The target is a bacterial alkylhydroperoxidase AhpD family core domain-containing protein.

Target sequence: MVGVRHFQYSRLKELSNHHEGAFHAFVDFDQKSMKDGAISAKDKELIAVASAHTTGCPYCIDVHTKGAKQQGATKEEVAEAIFVATALKAGSAIAHSVNALNAYDE

Starting nanobody, numbered sequentially along the chain: EVQLVESGGGLVQAGDSLRLSCTASGRTLSSYTPAWFRQAPGKEREFVSVIRWSDGDTDYADSVRGRFSISADSAKNTVYLQMNSLKPEDTAVYYCAVTRRYSLYGYFDEDYYDHWGQGTQVTVSS

In silico complex, binder last:
């Protein structure tokens, strides 16, 4: 019932029609960014999975997990990408503790 | 190095049905997202339909929704476009295209697709 699978052509096409140049430029930028390069397309999808967990975008999590799988990523590799994102989010909180401790001692 | 060959086009009358096929060689289609586009005389090529092979999810341009159906047969390495209730405005060259990407929003932009077939002509007379 609830899910990203019914996010539909007609609404995205409507958006693109209001700003065709910007939409096309975004698609072109996205395609070029995610192709094989110094970092493989598979690893770029795993980076995208981790990034999506940081930004909290459920659409992006779904799309890039499926993209990673299509490029040959294993479930274990996806899980490791998720835990990298987890470590970074948690680490940020610990890193900010110096601000709290400094404030307490002022 | 995937190669795509479309077939099944022809001349039909309004209201008829036609089934297009796109057979891939060199690579299995299961690692791709296949789509159909079409180009009417004097017009730009436009999106028709997409199937996301990995989960079978499909989408359609509004002009064909409810009349056209996309499907895939992995055993034959083939994607189909079933076109029902054909109209003269469906007259076009139909192209099969594939990409290795899985995208929520880029699939109707032709720049998203890296490999294209030669096209097959569909003519719908009134």
């Amino acid at each position: 019932m609830v899910g990203v699978r019914h996010f539909q052509y007609s609404r995205l096409k409507e958006l693109s029609n209001h700003h065709e140049g910007a939409f096309h430029a975004f698609v072109d930028f996205d395609q070029k960014s995610m192709k094989d390069g110094a970092i493989s397309a598979k690893d770029k999808e795993l980076i995208a999975v981790a990034s999506a967990h940081t930004t909290g975008c459920p659409y992006c999590i779904d799309v890039h997990t499926k993209g990673a799988k299509q490029q040959g990523a294993t479930k274990e590799e996806v899980a490791e990408a998720i835990f990298v994102a987890t470590a970074l989010k948690a680490g940020s909180a610990i890193a900010h503790s110096v601000n709290a401790l400094n404030a307490y001692d002022e | 190095e995937v190669q795509l060959v479309e077939s099944g086009g022809g001349l039909v009358q309004a209201g008829d049905s036609l089934r297009l096929s796109c057979t891939a060689s060199g690579r299995t289609l299961s690692s791709y997202t296949p789509a159909w586009f079409r180009q009417a005389p004097g017009k730009e090529r436009e999106f028709v339909s997409v199937i996301r092979w990995s989960d079978g999810d499909t989408d359609y341009a509004d002009s064909v929704r409810g009349r056209f159906s996309i499907s895939a047969d992995s055993a034959k390495n083939t994607v189909y476009l079933q076109m029902n209730s054909l109209k003269p405005e469906d007259t076009a060259v139909y192209y099969c295209a594939v990409t290795r990407r899985y995208s929520l929003y880029g699939y109707f932009d032709e720049d998203y697709y890296d490999h294209w077939g030669q096209g097959t002509q569909v003519t719908v007379s009134s």

All structures and binding effects described here come from computation rather than measurement.

## Variant 1: Thr99Phe and Asp114Gly

Both mutations lie in the binder's CDR3, where Thr99 grazes target Gln31 and Gln70, and Asp114 forms a salt bridge with target Lys35. When they are introduced together, the prediction is much looser binding, and the starting design remains the parent. The variant cannot be placed reliably on the target. Glycine gives up the charge pair and phenylalanine may crowd a small site, but the two effects cannot be separated here.

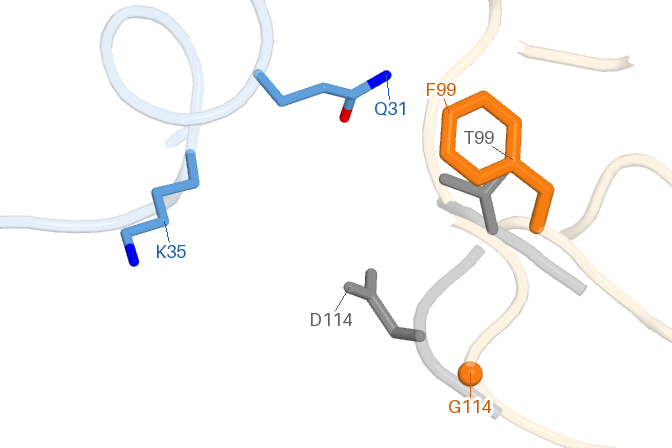
Asp114Gly and Thr99Phe with target Gln31 and Lys35; in close-ups, old side chains are gray, new ones orange and target residues blue. Here and below, any dashes link polar atoms that lie close in one sampled model; only those that persist from model to model count as bonds in the text.

## Variant 2: Asp114Ile

Binder Asp114, the partner of target Lys35, now changes alone. With isoleucine here, the nanobody is predicted to bind far more loosely than the parent, and the mutation is dropped. No dependable model of the complex emerges. Neither isoleucine nor glycine can pair with lysine, so loss of the acid may contribute to both results, although a role in shaping the base of CDR3 is also possible.

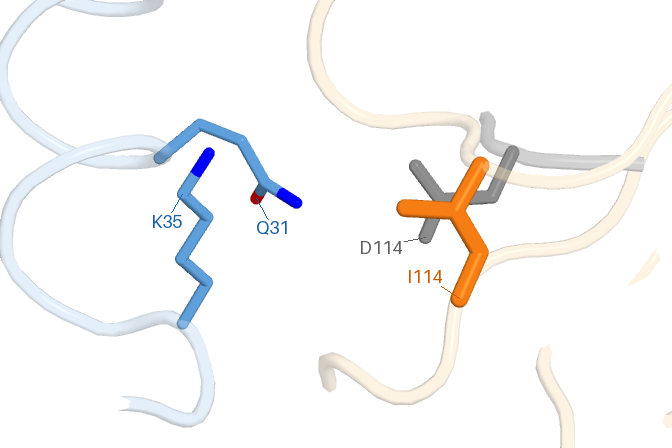
Asp114Ile with target Gln31 and Lys35.

## Variant 3: Arg101Lys

Arg101 in the binder's CDR3 forms salt bridges with target Asp30 and Glu45 and rests against Met34. Predicted binding under Arg101Lys is impaired, so arginine stays. The variant's position on the target is uncertain. Lysine keeps the positive charge, but its single amino group is probably less able to span two acids than the broad guanidinium group of arginine.

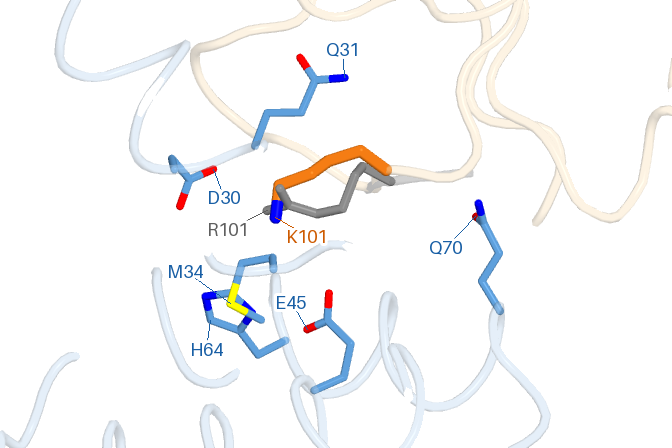
Arg101Lys with target Asp30, Gln31, Met34 and Glu45.

## Variant 4: Tyr102Phe

Binder Tyr102, in CDR3, lies against target Val63 and Lys66. The Tyr102Phe variant is expected to bind about as tightly as the parent, which is retained.

Phenylalanine keeps both contacts, suggesting that the ring matters more than the hydroxyl. Elsewhere, binder Arg52 and Asp57 gain hydrogen bonds to the backbone of target Arg5 and Phe7, respectively, and binder Asp62 gains one to target Ser10. These may offset the loss of binder Ser31's backbone bond to target Gln70 and of binder Asp55's salt bridge with target Lys66.

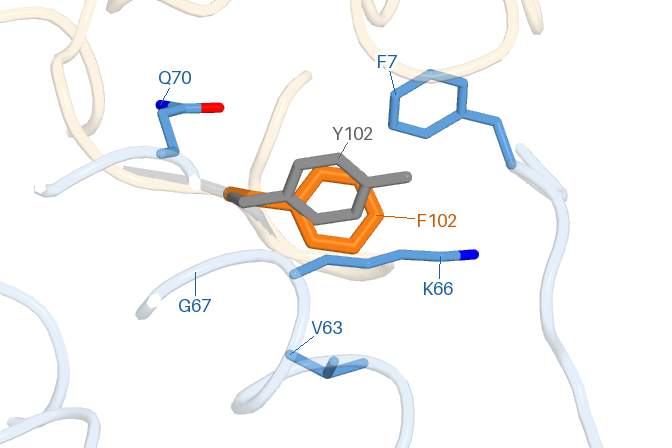
Tyr102Phe with target Val63, Lys66 and Gln70.

## Variant 5: Tyr107Pro

Tyr107 in the binder's CDR3 packs against target Tyr9 and hydrogen-bonds to its backbone. With proline in its place, modelled binding is compromised, and the mutation is not kept. No binding mode is assigned with confidence. Proline removes the aromatic side chain and restricts the backbone, either of which could disturb this stretch of the loop.

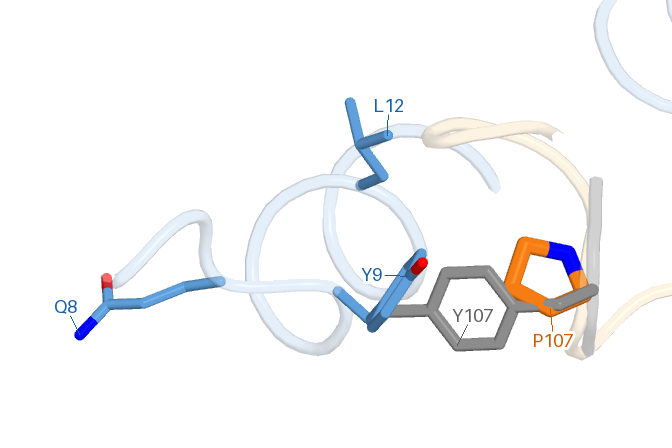
Tyr107Pro with target Gln8, Tyr9 and Leu12.

## Variant 6: Ser54Val and Asp111Lys

Binder Ser54, in CDR2, makes only marginal contact with target Gln70. Asp111, in CDR3, hydrogen-bonds to and lies against target His24, but also sits near the like-charged target Asp28. Computed affinity improves with the two mutations, and this variant becomes the parent.

Val54 packs against target Lys69 and Gln70. Lys111 contacts target His24 and Asp28, with neither the former hydrogen bond nor a salt bridge. Added nonpolar contact and relief of charge repulsion are both plausible causes, but neither mutation is tested alone.

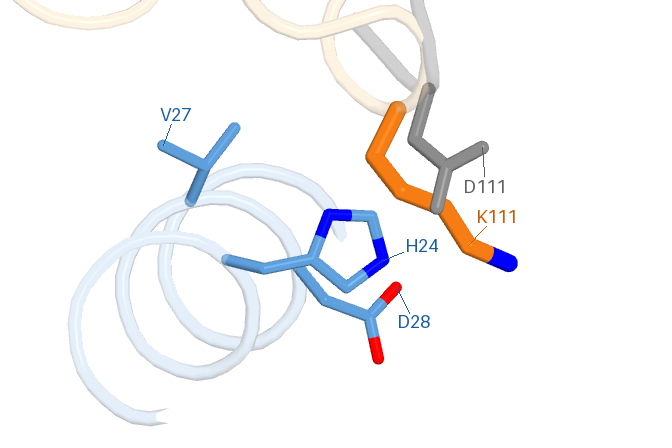
Asp111Lys with target His24, Val27 and Asp28.

## Variant 7: Arg101Thr

In the new parent, binder Arg101 still engages target Asp30, Glu45 and Met34. It also hydrogen-bonds to target Gln31 and, through its backbone, to Gln70. When threonine is introduced, the prediction is much looser binding, and the parent stands. The variant has no well-defined placement. Threonine lacks both charge and reach, and together with the lysine result this suggests that the site needs the shape of arginine as well as its charge.

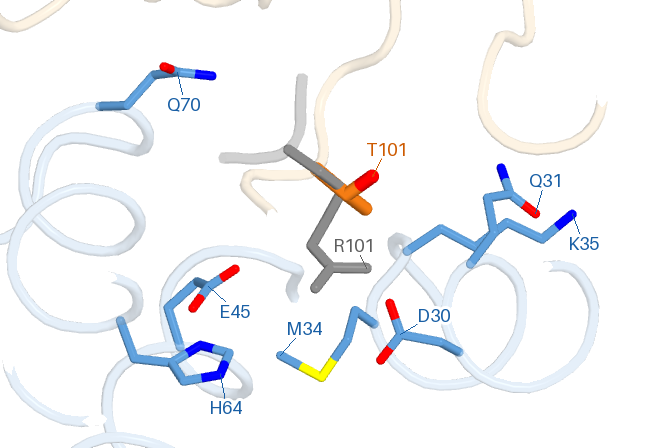
Arg101Thr with target Asp30, Gln31, Met34, Glu45 and Gln70.

## Variant 8: Tyr102Met and Asp109Gln

Binder Tyr102 packs against target Val63 and Lys66 and, in this parent, hydrogen-bonds to target Arg5. Asp109, also in CDR3, hydrogen-bonds to target His24 and touches Val27. With both mutations, the nanobody is predicted to bind far more loosely, and neither is adopted.

The modelled complex is too uncertain to yield contacts. Methionine lacks the flat ring shared by tyrosine and phenylalanine, while glutamine is longer than aspartate and uncharged. Either change, or both, could be responsible.

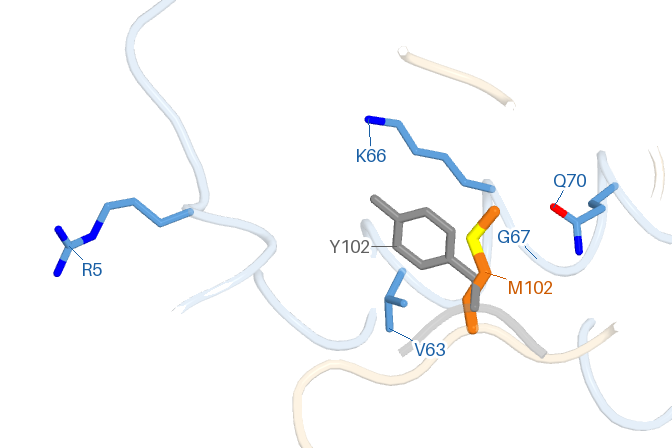
Tyr102Met with target Arg5, Val63 and Lys66.

## Variant 9: Thr33Val

Thr33 in the binder's CDR1 hydrogen-bonds to target Gln70. Predicted binding under Thr33Val is severely impaired, so threonine is retained. The variant does not settle into a credible pose. Valine has nearly the same shape but carries a methyl in place of the hydroxyl, which points to the hydrogen bond as the important feature.

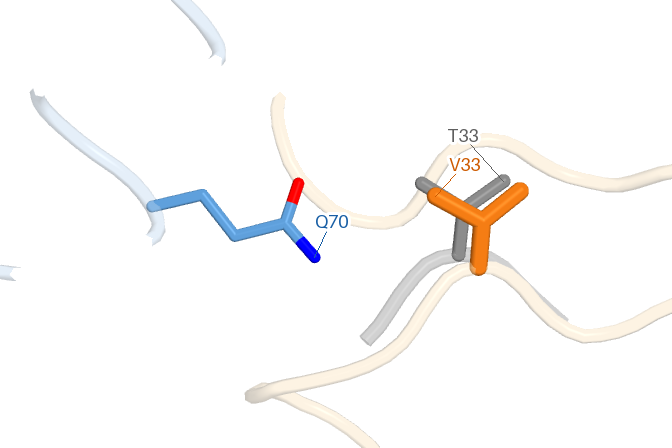
Thr33Val with target Gln70.

## Variant 10: Leu104Arg

Binder Leu104, in CDR3, rests on target Val63. The Leu104Arg variant is expected to bind more tightly than the parent and replaces it.

Arg104 keeps the Val63 contact and also reaches target Phe7, although its charge comes close to that of target Lys66. Arginine has a long aliphatic stem and a flat head that can lie against aromatic rings, so the added packing may outweigh any repulsion.

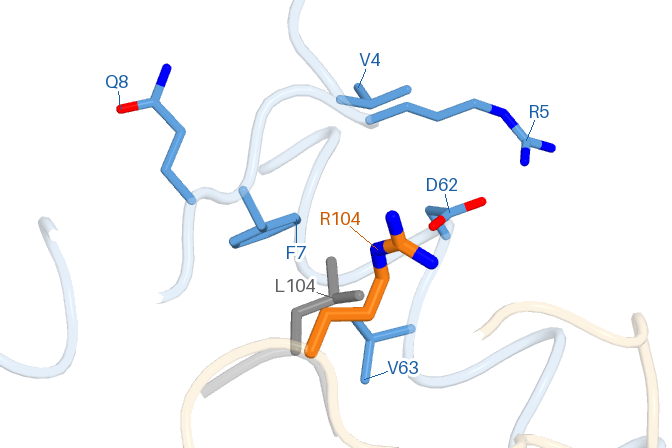
Leu104Arg with target Phe7, Asp62 and Val63.

## Variant 11: Tyr32Ile

Tyr32 in the binder's CDR1 only brushes target Gln70. With isoleucine in its place, modelled binding is essentially unaffected, and the parent is kept. Ile32 is just as peripheral, while binder Arg100 loses its packing against target Gln71. The ring at position 32 appears to contribute little directly.

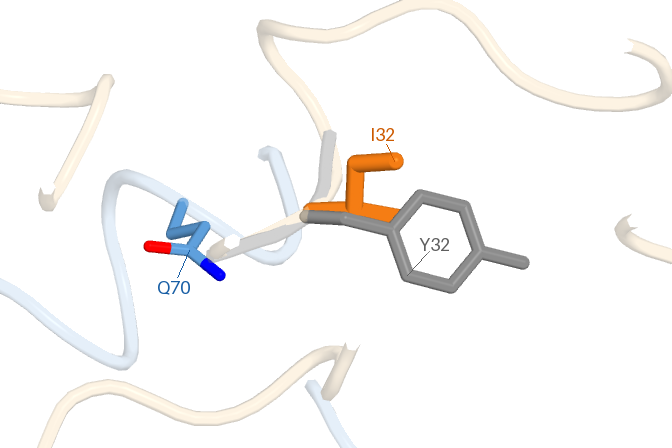
Tyr32Ile with target Gln70.

## Variant 12: Tyr32Arg and Asp109Thr

Binder Tyr32 has only its glancing contact with target Gln70, whereas Asp109 hydrogen-bonds to target His24 and packs against His24 and Val27. Computed affinity worsens with this pair, which is discarded.

Arg32 remains at the margin. Thr109 touches target Phe23 but loses the aspartate's contacts. That loss is a plausible cause, and it would also fit variant 8. However, Asp109 is never mutated alone, and the new charge at position 32 may matter too.

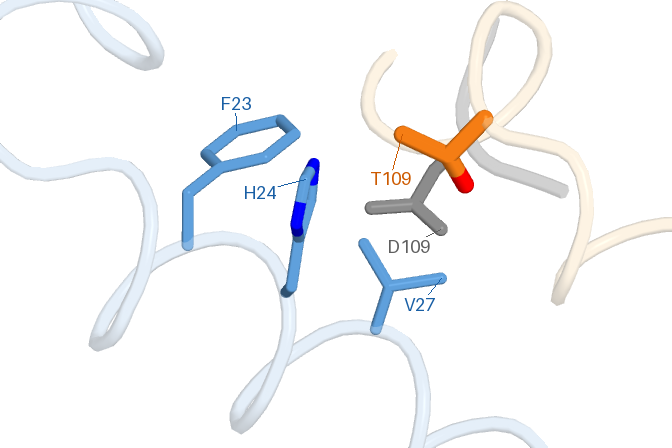
Asp109Thr with target Phe23, His24 and Val27.

## Variant 13: Phe108Leu

Phe108 in the binder's CDR3 nestles among target Tyr9, Leu12, Lys13 and Phe23. When leucine is introduced, the prediction is much looser binding, so phenylalanine stays.

Leu108 reaches only target Lys13. Binder Tyr105 picks up a contact with target Phe23, and binder Tyr112 stops packing against target Gln31. Hydrophobicity alone seems insufficient, probably because the smaller, branched leucine cannot cover this patch as a ring does.

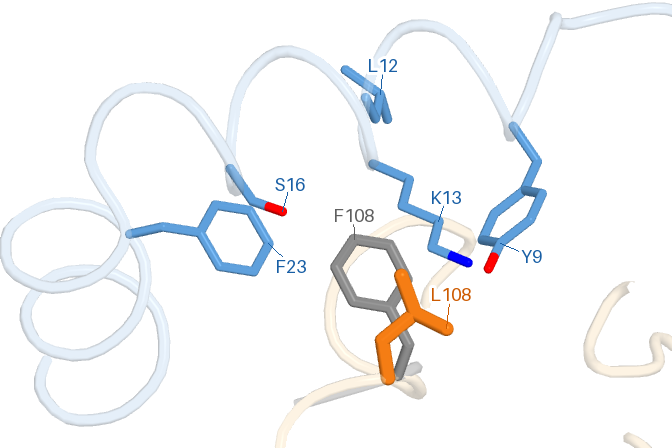
Phe108Leu with target Tyr9, Leu12, Lys13 and Phe23.

## Variant 14: Tyr112Ala

Binder Tyr112, in CDR3, packs against target Gln31 and hydrogen-bonds to it through its own backbone. With alanine here, the nanobody is predicted to bind much as the parent does, and the parent is unchanged. Ala112 loses the packing but keeps the backbone bond, and binder Thr99 gains a hydrogen bond to target Gln31. The ring seems dispensable, perhaps helped by this compensation.

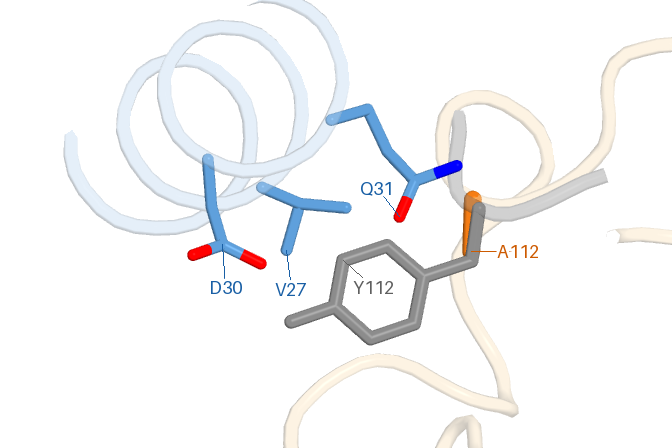
Tyr112Ala with target Val27, Asp30 and Gln31.

## Variant 15: Asp55Phe

Asp55 in the binder's CDR2 forms a salt bridge with target Lys66. Predicted binding under Asp55Phe is impaired, and the mutation is set aside.

Phe55 lies against target Lys66 and Lys69, while its neighbour Val54 loses contact with target Lys69 and Gln70. New interactions of binder Arg104 with target Val4, and of binder Tyr107 with the backbone of target Tyr9, apparently do not compensate. Variant 4 loses the same salt bridge without a net penalty, so the disturbance of Val54 may be part of the cost.

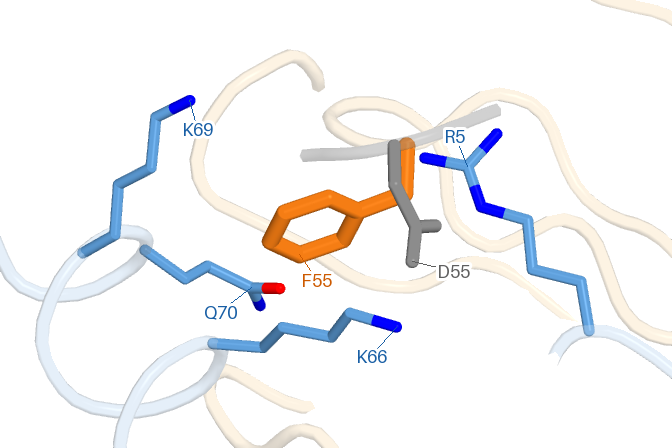
Asp55Phe with target Lys66, Lys69 and Gln70.

## Variant 16: Tyr112Gly

This mutation removes the side chain of binder Tyr112, which packs against target Gln31 alongside a backbone hydrogen bond. The Tyr112Gly variant is expected to bind about as tightly as the parent and is not carried forward. The backbone bond survives, binder Thr99 again bonds to target Gln31, and binder Tyr105 adds contacts with target Tyr9 and Val63. As with alanine, the main chain seems to supply what is needed.

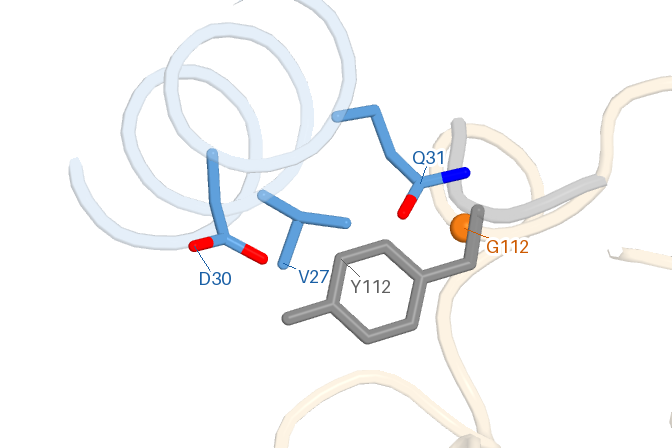
Tyr112Gly with target Val27, Asp30 and Gln31.

## Variant 17: Tyr112Gln

Binder Tyr112, with its ring and backbone contacts to target Gln31, is here exchanged for a flexible polar residue. With glutamine in place, modelled binding is essentially unaffected, and tyrosine remains.

Gln112 keeps the backbone bond and adds a side-chain hydrogen bond to target Gln31, but binder Arg101 loses its own bond to that residue. Binder Tyr105 gains contact with target Val63. One hydrogen bond appears simply to be traded for another.

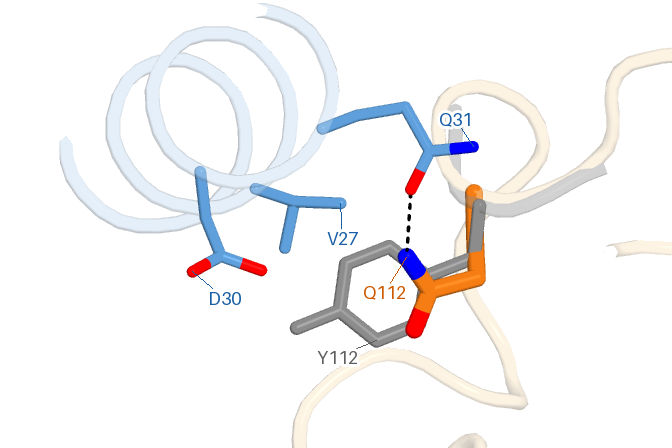
Tyr112Gln with target Val27, Asp30 and Gln31.

## Variant 18: Thr99Ser

Thr99 in the binder's CDR3 lightly touches target Gln31 and Gln70. Computed affinity improves with Thr99Ser, and this variant becomes the parent. Ser99 makes the same marginal contacts, and binder Arg100 loses its packing against target Gln71, so the contacts do not explain the gain. A small side chain may suit the base of the loop, which would be compatible with variant 1.

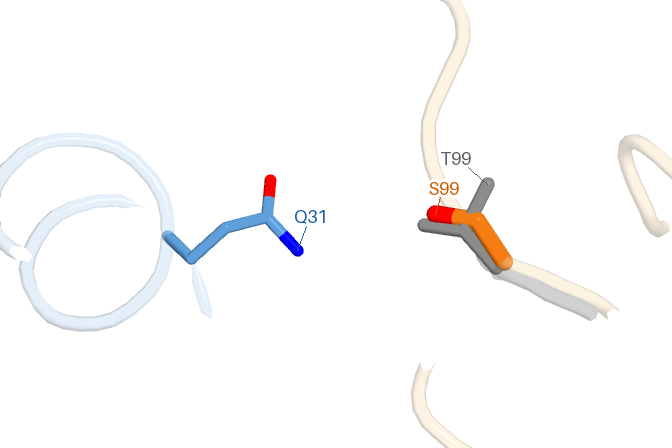
Thr99Ser with target Gln31.

## The final design and the target's preferences

The best design carries Ser54Val, Thr99Ser, Leu104Arg and Asp111Lys. It is predicted to bind far better than the starting nanobody, with moderate confidence in the modelled interface.

Final sequence: EVQLVESGGGLVQAGDSLRLSCTASGRTLSSYTPAWFRQAPGKEREFVSVIRWVDGDTDYADSVRGRFSISADSAKNTVYLQMNSLKPEDTAVYYCAVSRRYSRYGYFDEKYYDHWGQGTQVTVSS

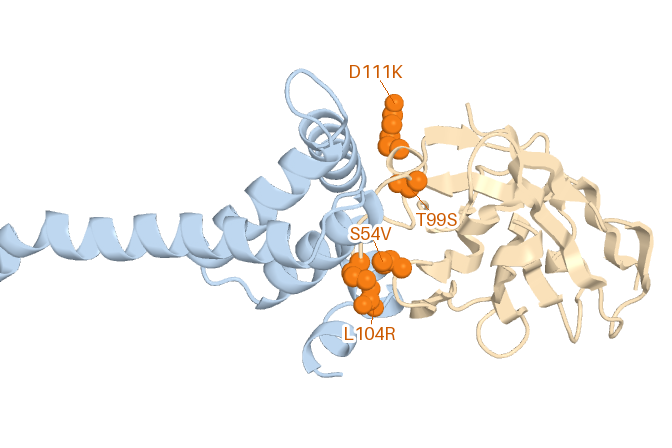
The whole final complex, with the target in pale blue, the binder in pale orange and side chains that differ from the start as orange spheres.

The predictions favor an interface carried mainly by CDR3. Binder Arg101 spans target Asp30 and Glu45, and Phe108 covers target Tyr9, Leu12, Lys13 and Phe23. Aromatic residues also suit binder position 102, against target Val63 and Lys66, and position 107, against target Tyr9. Binder Tyr105 packs on target Phe7, Leu12 and Phe26, although it is never varied.

Around this core, the predictions favor a hydroxyl at binder position 33 for target Gln70, arginine at 104 reaching target Phe7, and serine at 99. They support keeping binder Asp55, Asp114 and, less certainly, Asp109, although the last two positions differ in the final model: Asp109 contacts target His24, while Asp114 no longer pairs with target Lys35. Binder Val54 and Lys111 are supported only as a pair. Position 112 accepts varied side chains while its backbone bonds to target Gln31, and position 32 tolerates isoleucine.

The changes to avoid, by these predictions, are proline at binder position 107, a bulky ring at 55, nonpolar replacement of Asp114, and even the seemingly conservative Arg101Lys, Phe108Leu and Thr33Val.